Nanobody variants against a RelE/StbE family toxin

The target is a RelE/StbE family addiction module toxin from Parabacteroides.

Target sequence: MQVVWLDEAKVLFKEAISFGFLAFGEKAVIRFVDEVQRTNERLSVFPRLGKIEPALRGLKREYRSLVVHKNYKVIYYIDDDMVFIASFWSTRCNPNSLRSGIKKIR

Starting nanobody (VHH), numbered sequentially rather than by an antibody scheme: EVQLVESGGGLVQPGGSLTLSCAASGFTFSDNVMAWYRQAPGKKRELVAGITLRGRTHYMDSVKGRFTISRDNAKNSVYLQMNSLRAEDTAVYYCAARLITTSEGPTFYSYWGQGTLVTVSS

Predicted structure:
């Protein structure tokens, strides 16, 4: 199953990696990126691996989340036999901000 | 072809100021993190300052309050304003870019400039 990153997820991933370079150095970022790549591969084979995201119940789509790293999870949904990564979310951020950002996705 | 071209280095007295500039080409400038590194003789290259895609800045402890990093996405440029310079700031300063992409899967690429020499001496 193809995995596609939506624009907001791309922006959030790029910002997380940018911060990682500055705060933790390149070696830590290499490991982090490898974990994200492996997560993409797992979702391509097991798209329902992530749990249904409680913060996003009652929305138009069934959003799932999967922890990538201690402080990050991917937020995604399944449609037309594809996995759409809708957000790359810090688990330290307010869940209401996640919900507001997701509601802007058609 | 990715190019990073530093300028603004030179000789300055202690307490003086310099502005370093880095002109970037060959990639989408707004899609990256930009940083300044420095390397003094006999020492490892170290991060001096960096700025994220969204403008979040980070500084090494010894330069906080003296150095300011900024970026101008319209000019594809990053700057390092260096004030209250000290002898220990003498080094070759390198512009660096990290291009982060998801188009071929989540990954990144690193690019370095050739460096510009800053000498702080009486």

The structures and binding outcomes here are all predictions, with no experimental measurements behind them.

1. Thr52Ala, in the binder's CDR2, is predicted to be deleterious. In the starting design, Thr52 hydrogen-bonds to the target's Glu15 and lies against both Glu15 and Ser18. Alanine has neither the hydroxyl nor the branching methyl, and the model finds no reliable placement for the variant, which suggests that this small polar side chain helps seat the loop. The starting design remains the running best.

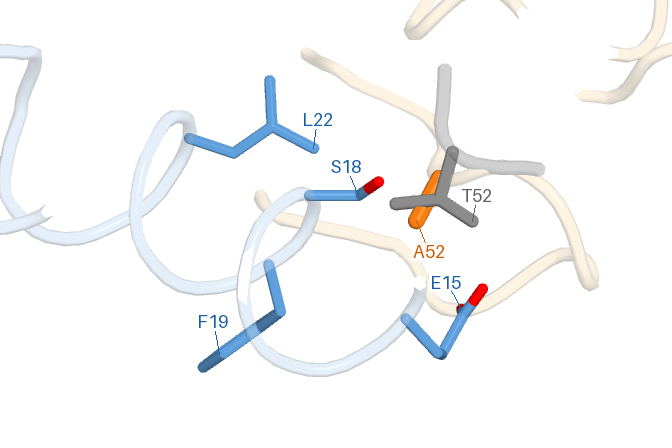
Thr52Ala, with the old side chain in gray, the new one in orange, and target residues Glu15, Ser18, Phe19 and Leu22 in blue. In every panel, a dashed line is a polar contact in that particular model; only those that persist from model to model count as bonds in the text.

2. Arg54Thr, further along CDR2, comes out behind in the prediction. Arg54 rests against the target's Glu15 and makes a backbone hydrogen bond with it. Threonine could in principle keep such a bond, so its short side chain may simply cover this surface less well. The modelled complex is too uncertain to confirm that.

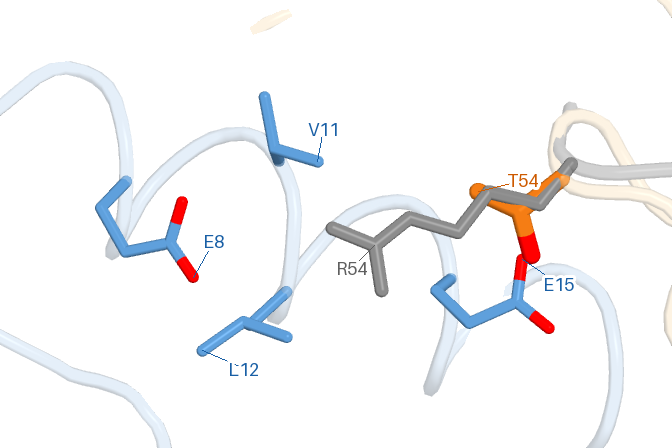
Arg54Thr beside target residues Glu8, Val11, Leu12 and Glu15.

3. Thr102Pro, in CDR3, is predicted to be neutral. Thr102 touches the target's Trp5, Lys10 and Phe13, whereas proline finds no consistent partner. Elsewhere, binder Pro106 leaves target Phe13, and binder Asp31 gains a backbone hydrogen bond to target Lys14. Either the lost contacts are worth little or the new bond offsets them. The change is not kept.

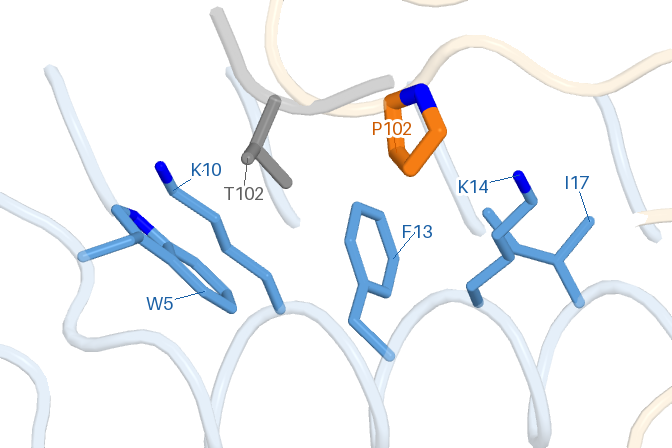
Thr102Pro with the target's Trp5, Lys10, Phe13, Lys14 and Ile17.

4. Gly50Met, in CDR2, makes the nanobody far less likely to bind, by the model. Gly50 only grazes the target's Leu22, and with methionine there the complex has no well-defined arrangement. The likely reading is that having no side chain here leaves room for the target helix to approach, and methionine takes up that room.

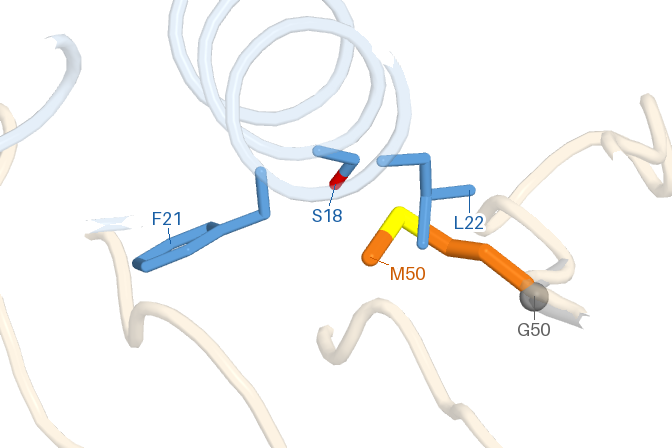
Gly50Met, laid onto the earlier design's pose, near target residues Ser18, Phe21 and Leu22.

5. Val33Thr, in CDR1, is expected to enhance affinity. Valine sits against the target's Ser18 and Leu22. Threonine has almost the same shape and keeps both contacts, while adding a hydrogen bond to Ser18. Giving the serine a polar partner at no cost in fit plausibly explains the gain. This variant becomes the running best.

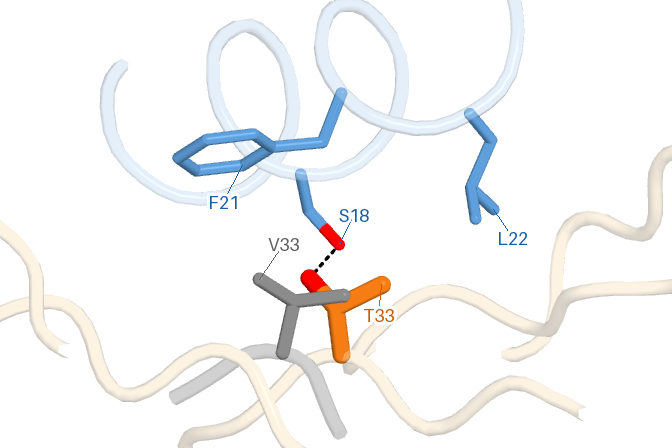
Val33Thr facing the target's Ser18, Phe21 and Leu22.

6. Phe108His, in CDR3, is a predicted loss. The phenyl ring lies among the target's Phe21, Glu26, Val29 and Ile30, a mostly hydrophobic patch. Histidine stays with Phe21 and Glu26, even hydrogen-bonding to the latter, but lets go of Val29 and Ile30. Binder Ile100 and Pro106 also lose target Lys14 and Phe13, respectively. A polar ring seems poorly suited to this patch, despite the added bond.

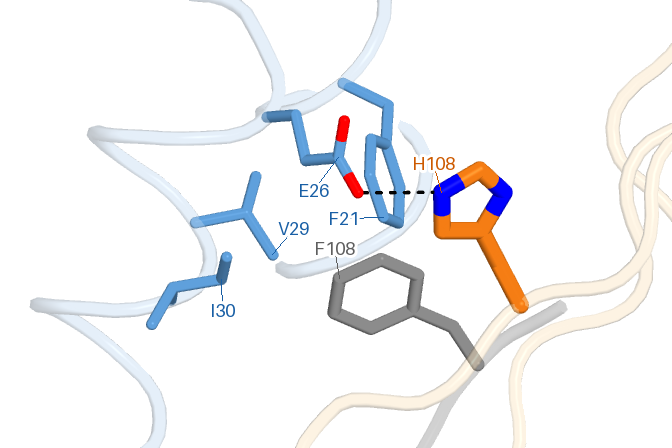
Phe108His among target residues Phe21, Glu26, Val29 and Ile30.

7. Arg98Asn, near the start of CDR3, is expected to reduce affinity. Both side chains contact the target's Phe21, and the only contact lost is between binder Pro106 and target Phe13. A small polar amide may be a poorer neighbour for an aromatic ring than arginine's methylenes and flat guanidinium group, though the contacts alone do not settle it.

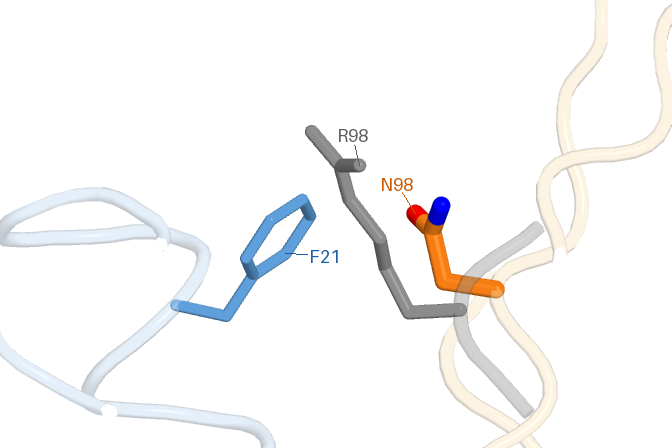
Arg98Asn next to the target's Phe21.

8. Arg98Tyr, at the same position, comes out level in the prediction. Tyrosine takes over the contact with target Phe21, while binder Ile100 loses target Lys14 and binder Pro106 again loses target Phe13. That last loss is therefore unlikely to explain the asparagine result by itself. An aromatic ring appears to be tolerated here without adding anything, and the running best keeps its arginine.

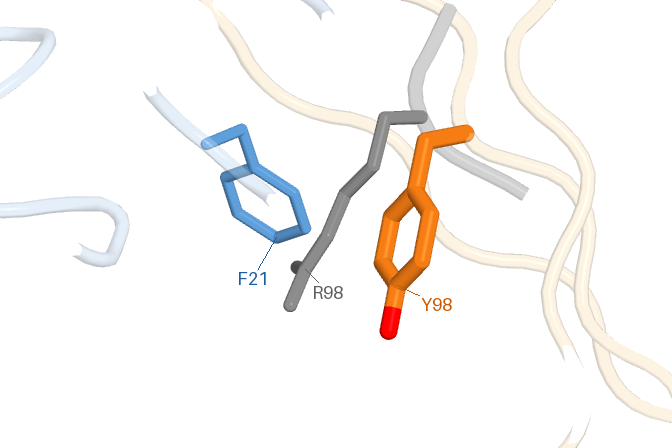
Arg98Tyr next to the target's Phe21.

9. With Arg54Leu in CDR2, the nanobody is more likely to bind, by the model. Leucine preserves both the packing and the backbone hydrogen bond with the target's Glu15, and it also reaches Val11. This hydrophobic pairing seems to be worth more than a positive charge near the glutamate, where arginine showed no salt bridge. Binder Ile100 loses target Lys14 along the way. Leu54 joins Thr33 in the running best.

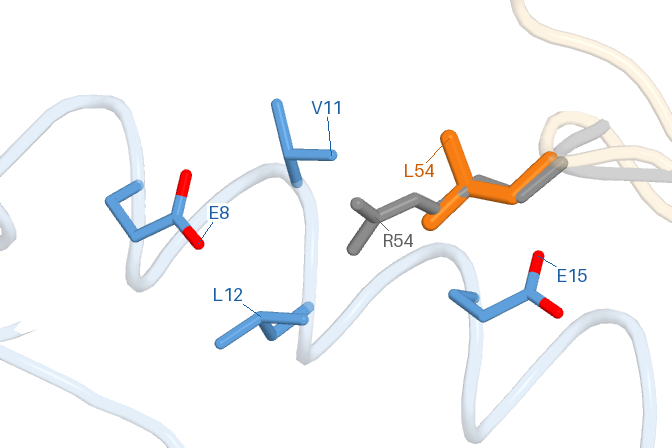
Arg54Leu beside target residues Glu8, Val11, Leu12 and Glu15.

10. Thr33Asp, back in CDR1, comes out behind in the prediction. Threonine hydrogen-bonds to the target's Ser18 and leans on Leu22, whereas aspartate merely touches Ser18. A contact between binder Thr102 and target Lys14 goes too. A carboxylate is costly to remove from water, and here it apparently gets little in return.

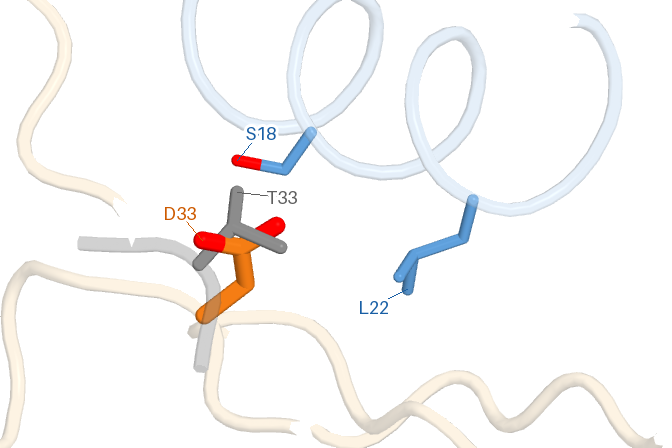
Thr33Asp facing the target's Ser18 and Leu22.

11. Thr52Gln, in CDR2, is predicted to be strongly deleterious. In the running best, Thr52 nestles against the target's Glu15, Ser18 and Phe19 and hydrogen-bonds to Glu15. Glutamine can also form hydrogen bonds, but it is longer and more flexible, and the model cannot place the variant with confidence. Taken with the alanine result, this suggests that the site needs both threonine's compact shape and its hydroxyl.

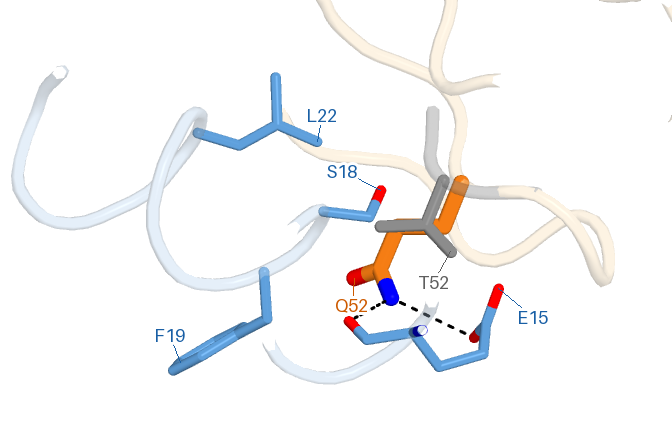
Thr52Gln with target residues Glu15, Ser18, Phe19 and Leu22.

12. Leu54Thr, also in CDR2, brings a large predicted loss. Threonine still touches the target's Glu15 and hydrogen-bonds to it, but the Val11 contact and leucine's backbone bond to Glu15 are gone. Threonine now trails both arginine and leucine at this position, so a longer nonpolar reach probably matters more than a hydroxyl near the glutamate.

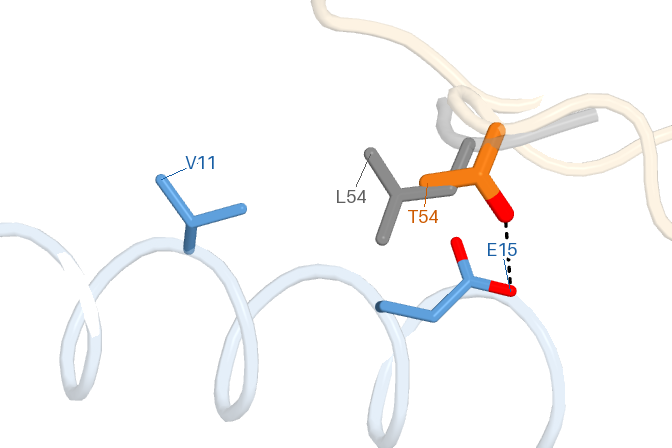
Leu54Thr beside the target's Val11 and Glu15.

13. Arg98Thr, in CDR3, comes out ahead in the prediction. Threonine contacts the target's Phe21 just as arginine does, so the visible differences lie elsewhere. Binder Leu53 trades its packing against target Glu15 for backbone hydrogen bonds to Glu15 and Ser18, and binder Thr102 reaches target Val33. Meanwhile binder His58 loses its hydrogen bond to the backbone of target Leu22, and binder Ile100 leaves target Ser18. Perhaps a compact side chain lets the interface resettle while offering Phe21 a methyl group, which asparagine lacks. The running best now carries Thr33, Leu54 and Thr98.

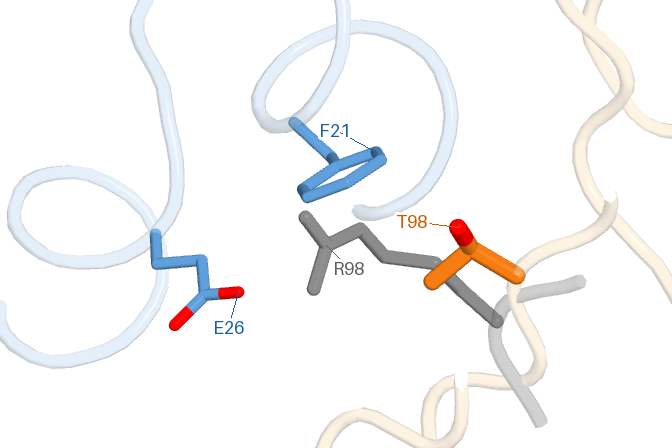
Arg98Thr near target residues Phe21 and Glu26.

14. Phe108His, made this time in the Thr98 background, is again expected to reduce affinity. Histidine keeps the target's Phe21 and Glu26 and loses Val29 and Ile30, now without a hydrogen bond to Glu26. Binder Leu53 also loses its backbone bond to target Ser18. The same outcome in two backgrounds strengthens the inference that this patch disfavours a polar ring.

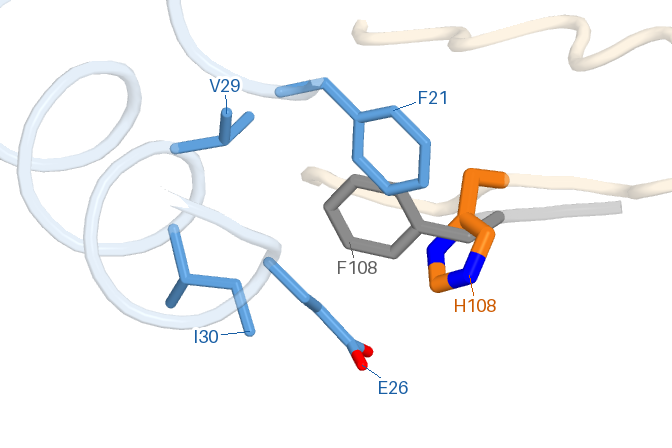
Phe108His among the target's Phe21, Glu26, Val29 and Ile30.

15. Phe108Val leaves predicted binding about the same. Valine touches only the target's Glu26, giving up Phe21, Val29 and Ile30, but other parts of CDR3 may compensate: binder Ile100 picks up target Val29, and binder Thr102 makes a backbone hydrogen bond to target Gln37. Since valine sheds more packing than histidine and fares better, lost contact alone cannot explain the histidine result, and polarity looks the likelier cause. Phe108 stays in the running best.

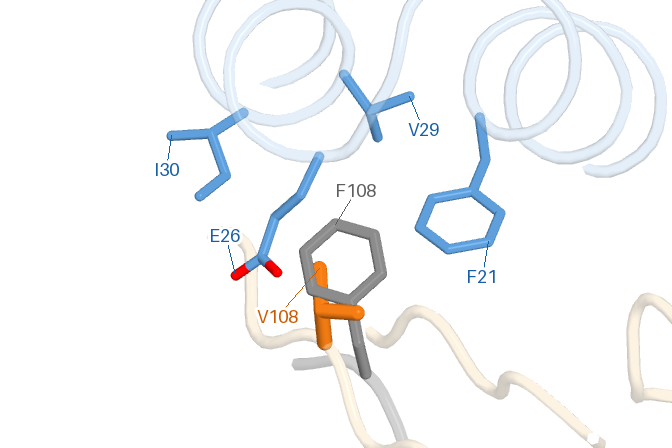
Phe108Val with target residues Phe21, Glu26, Val29 and Ile30.

16. His58Tyr, at the end of CDR2, is predicted to be neutral. Histidine lies against the target's Leu22 and Ala23, and the larger tyrosine keeps both while extending to Phe19. Either ring seems to cover this part of the helix adequately, and the extra contact brings no evident advantage. The change is not carried forward.

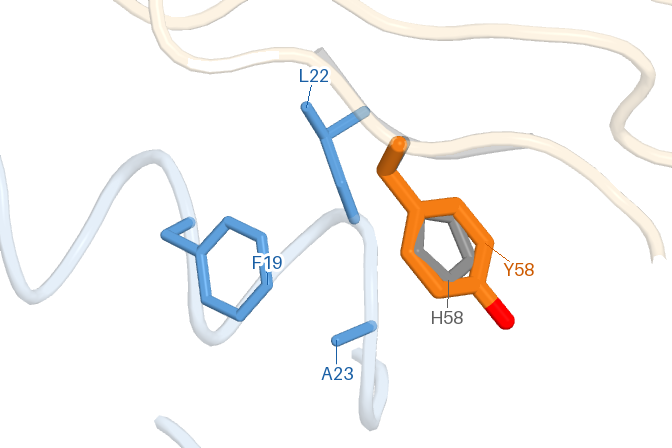
His58Tyr alongside the target's Phe19, Leu22 and Ala23.

17. Gly50Leu, in CDR2, comes out far behind in the prediction. Where glycine just brushes the target's Leu22, leucine makes only a glancing contact with Ser18, and the nanobody shifts on the target. Binder Thr33 exchanges packing against target Leu22 for Ser18, binder His58 leaves target Ala23, and binder Leu53 loses its backbone bond to target Ser18. A new backbone hydrogen bond from binder Asp31 to target Lys14 and a contact from Leu53 to target Val11 do not make up the difference. As with methionine, bulk here appears to unseat the helix.

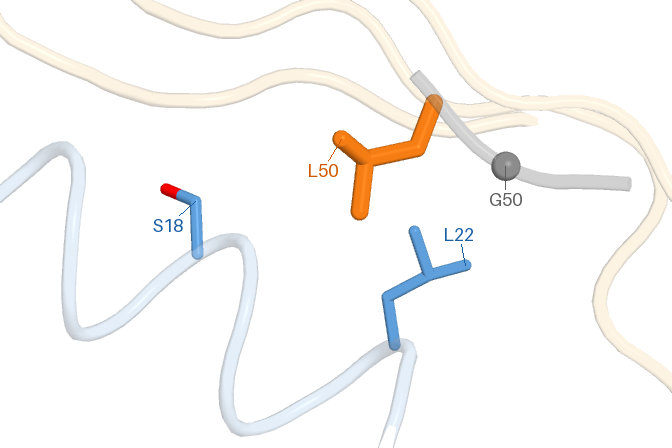
Gly50Leu near target residues Ser18 and Leu22.

18. Pro106Tyr, in CDR3, leaves the nanobody less likely to bind, by the model. Proline rests on the target's Ile30 and Val33; tyrosine keeps Val33 but swaps Ile30 for Phe13 and Ile17. Binder Ile100 loses target Phe21, and binder Leu53 gives up its backbone bonds to target Glu15 and Ser18 for simple packing against Glu15. Although binder Asp31 gains a backbone bond to target Lys14, the large ring, or the loss of proline's rigidity, seems to disturb the wider fit.

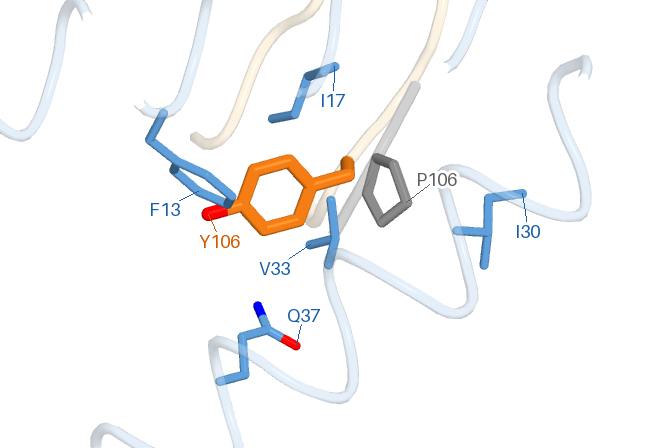
Pro106Tyr with the target's Phe13, Ile17, Ile30, Val33 and Gln37.

19. Thr33Ile, in CDR1, is neither a gain nor a loss in the prediction. Isoleucine cannot hydrogen-bond to the target's Ser18 through its side chain, but it fits against Ser18, Phe21 and Leu22. Binder Leu53 loses its contact with target Lys14 and its backbone bonds to Glu15 and Ser18. Broader hydrophobic contact than valine offered may balance the missing polar interactions. Thr33 is retained.

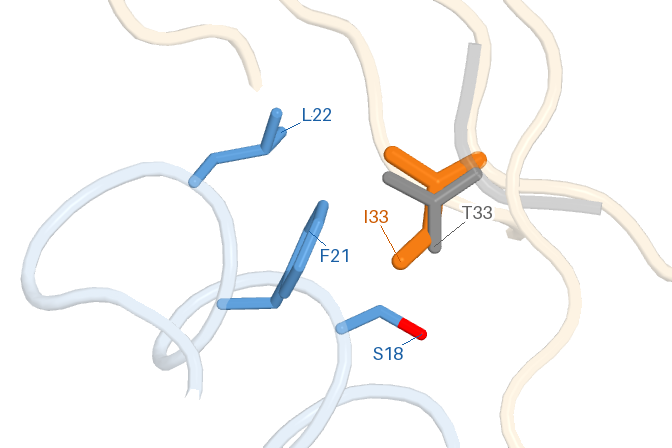
Thr33Ile facing target residues Ser18, Phe21 and Leu22.

The best design overall is variant 13, which combines Val33Thr, Arg54Leu and Arg98Thr. It comes out far ahead of the starting design in the prediction, and its interface is modelled with confidence.

Final sequence: EVQLVESGGGLVQPGGSLTLSCAASGFTFSDNTMAWYRQAPGKKRELVAGITLLGRTHYMDSVKGRFTISRDNAKNSVYLQMNSLRAEDTAVYYCAATLITTSEGPTFYSYWGQGTLVTVSS

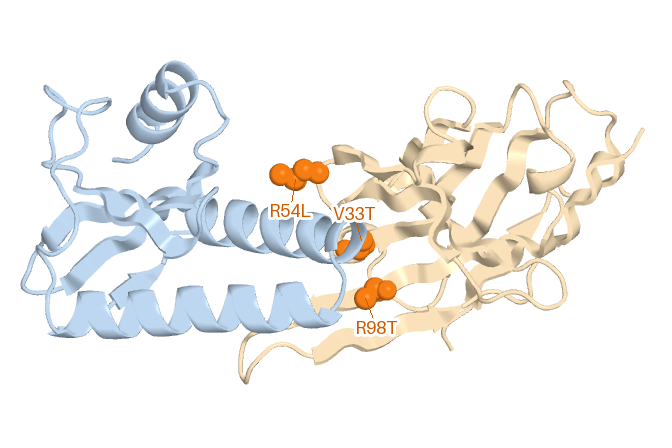
The whole final complex, with the target in pale blue, the binder in pale orange, and the side chains from Val33Thr, Arg54Leu and Arg98Thr as orange spheres.

The predictions favour a binder that lies close along the target's helical stretch from Val11 to Ala23, with hydrogen bonds to Glu15 and Ser18 and nonpolar contact on either side. CDR2 supplies much of this. Binder position 52 does best as threonine, bonded to target Glu15, and position 54 as leucine, reaching target Val11, while Leu53 between them adds backbone bonds. Position 50 favours glycine, and position 58 accepts histidine or tyrosine. In CDR1, position 33 favours an uncharged side chain that either bonds to target Ser18, as threonine does, or extends its packing to target Phe21, as isoleucine does.

CDR3 covers the hydrophobic surface formed by the target's Ile17, Phe21, Val29, Ile30 and Val33. Here the model favours threonine at binder position 98, proline over tyrosine at 106, and a nonpolar residue, phenylalanine or valine, at 108, with Ile100 lying across target Ile17 and Phe21.

The changes to avoid in the binder, by these predictions, are above all bulk at 50, glutamine at 52 and threonine at 54, followed by alanine at 52, aspartate at 33, asparagine at 98, tyrosine at 106 and histidine at 108. An extra contact or hydrogen bond does not by itself bring a predicted gain; it seems to help when the side chain suits its surroundings and the loops stay seated on the target.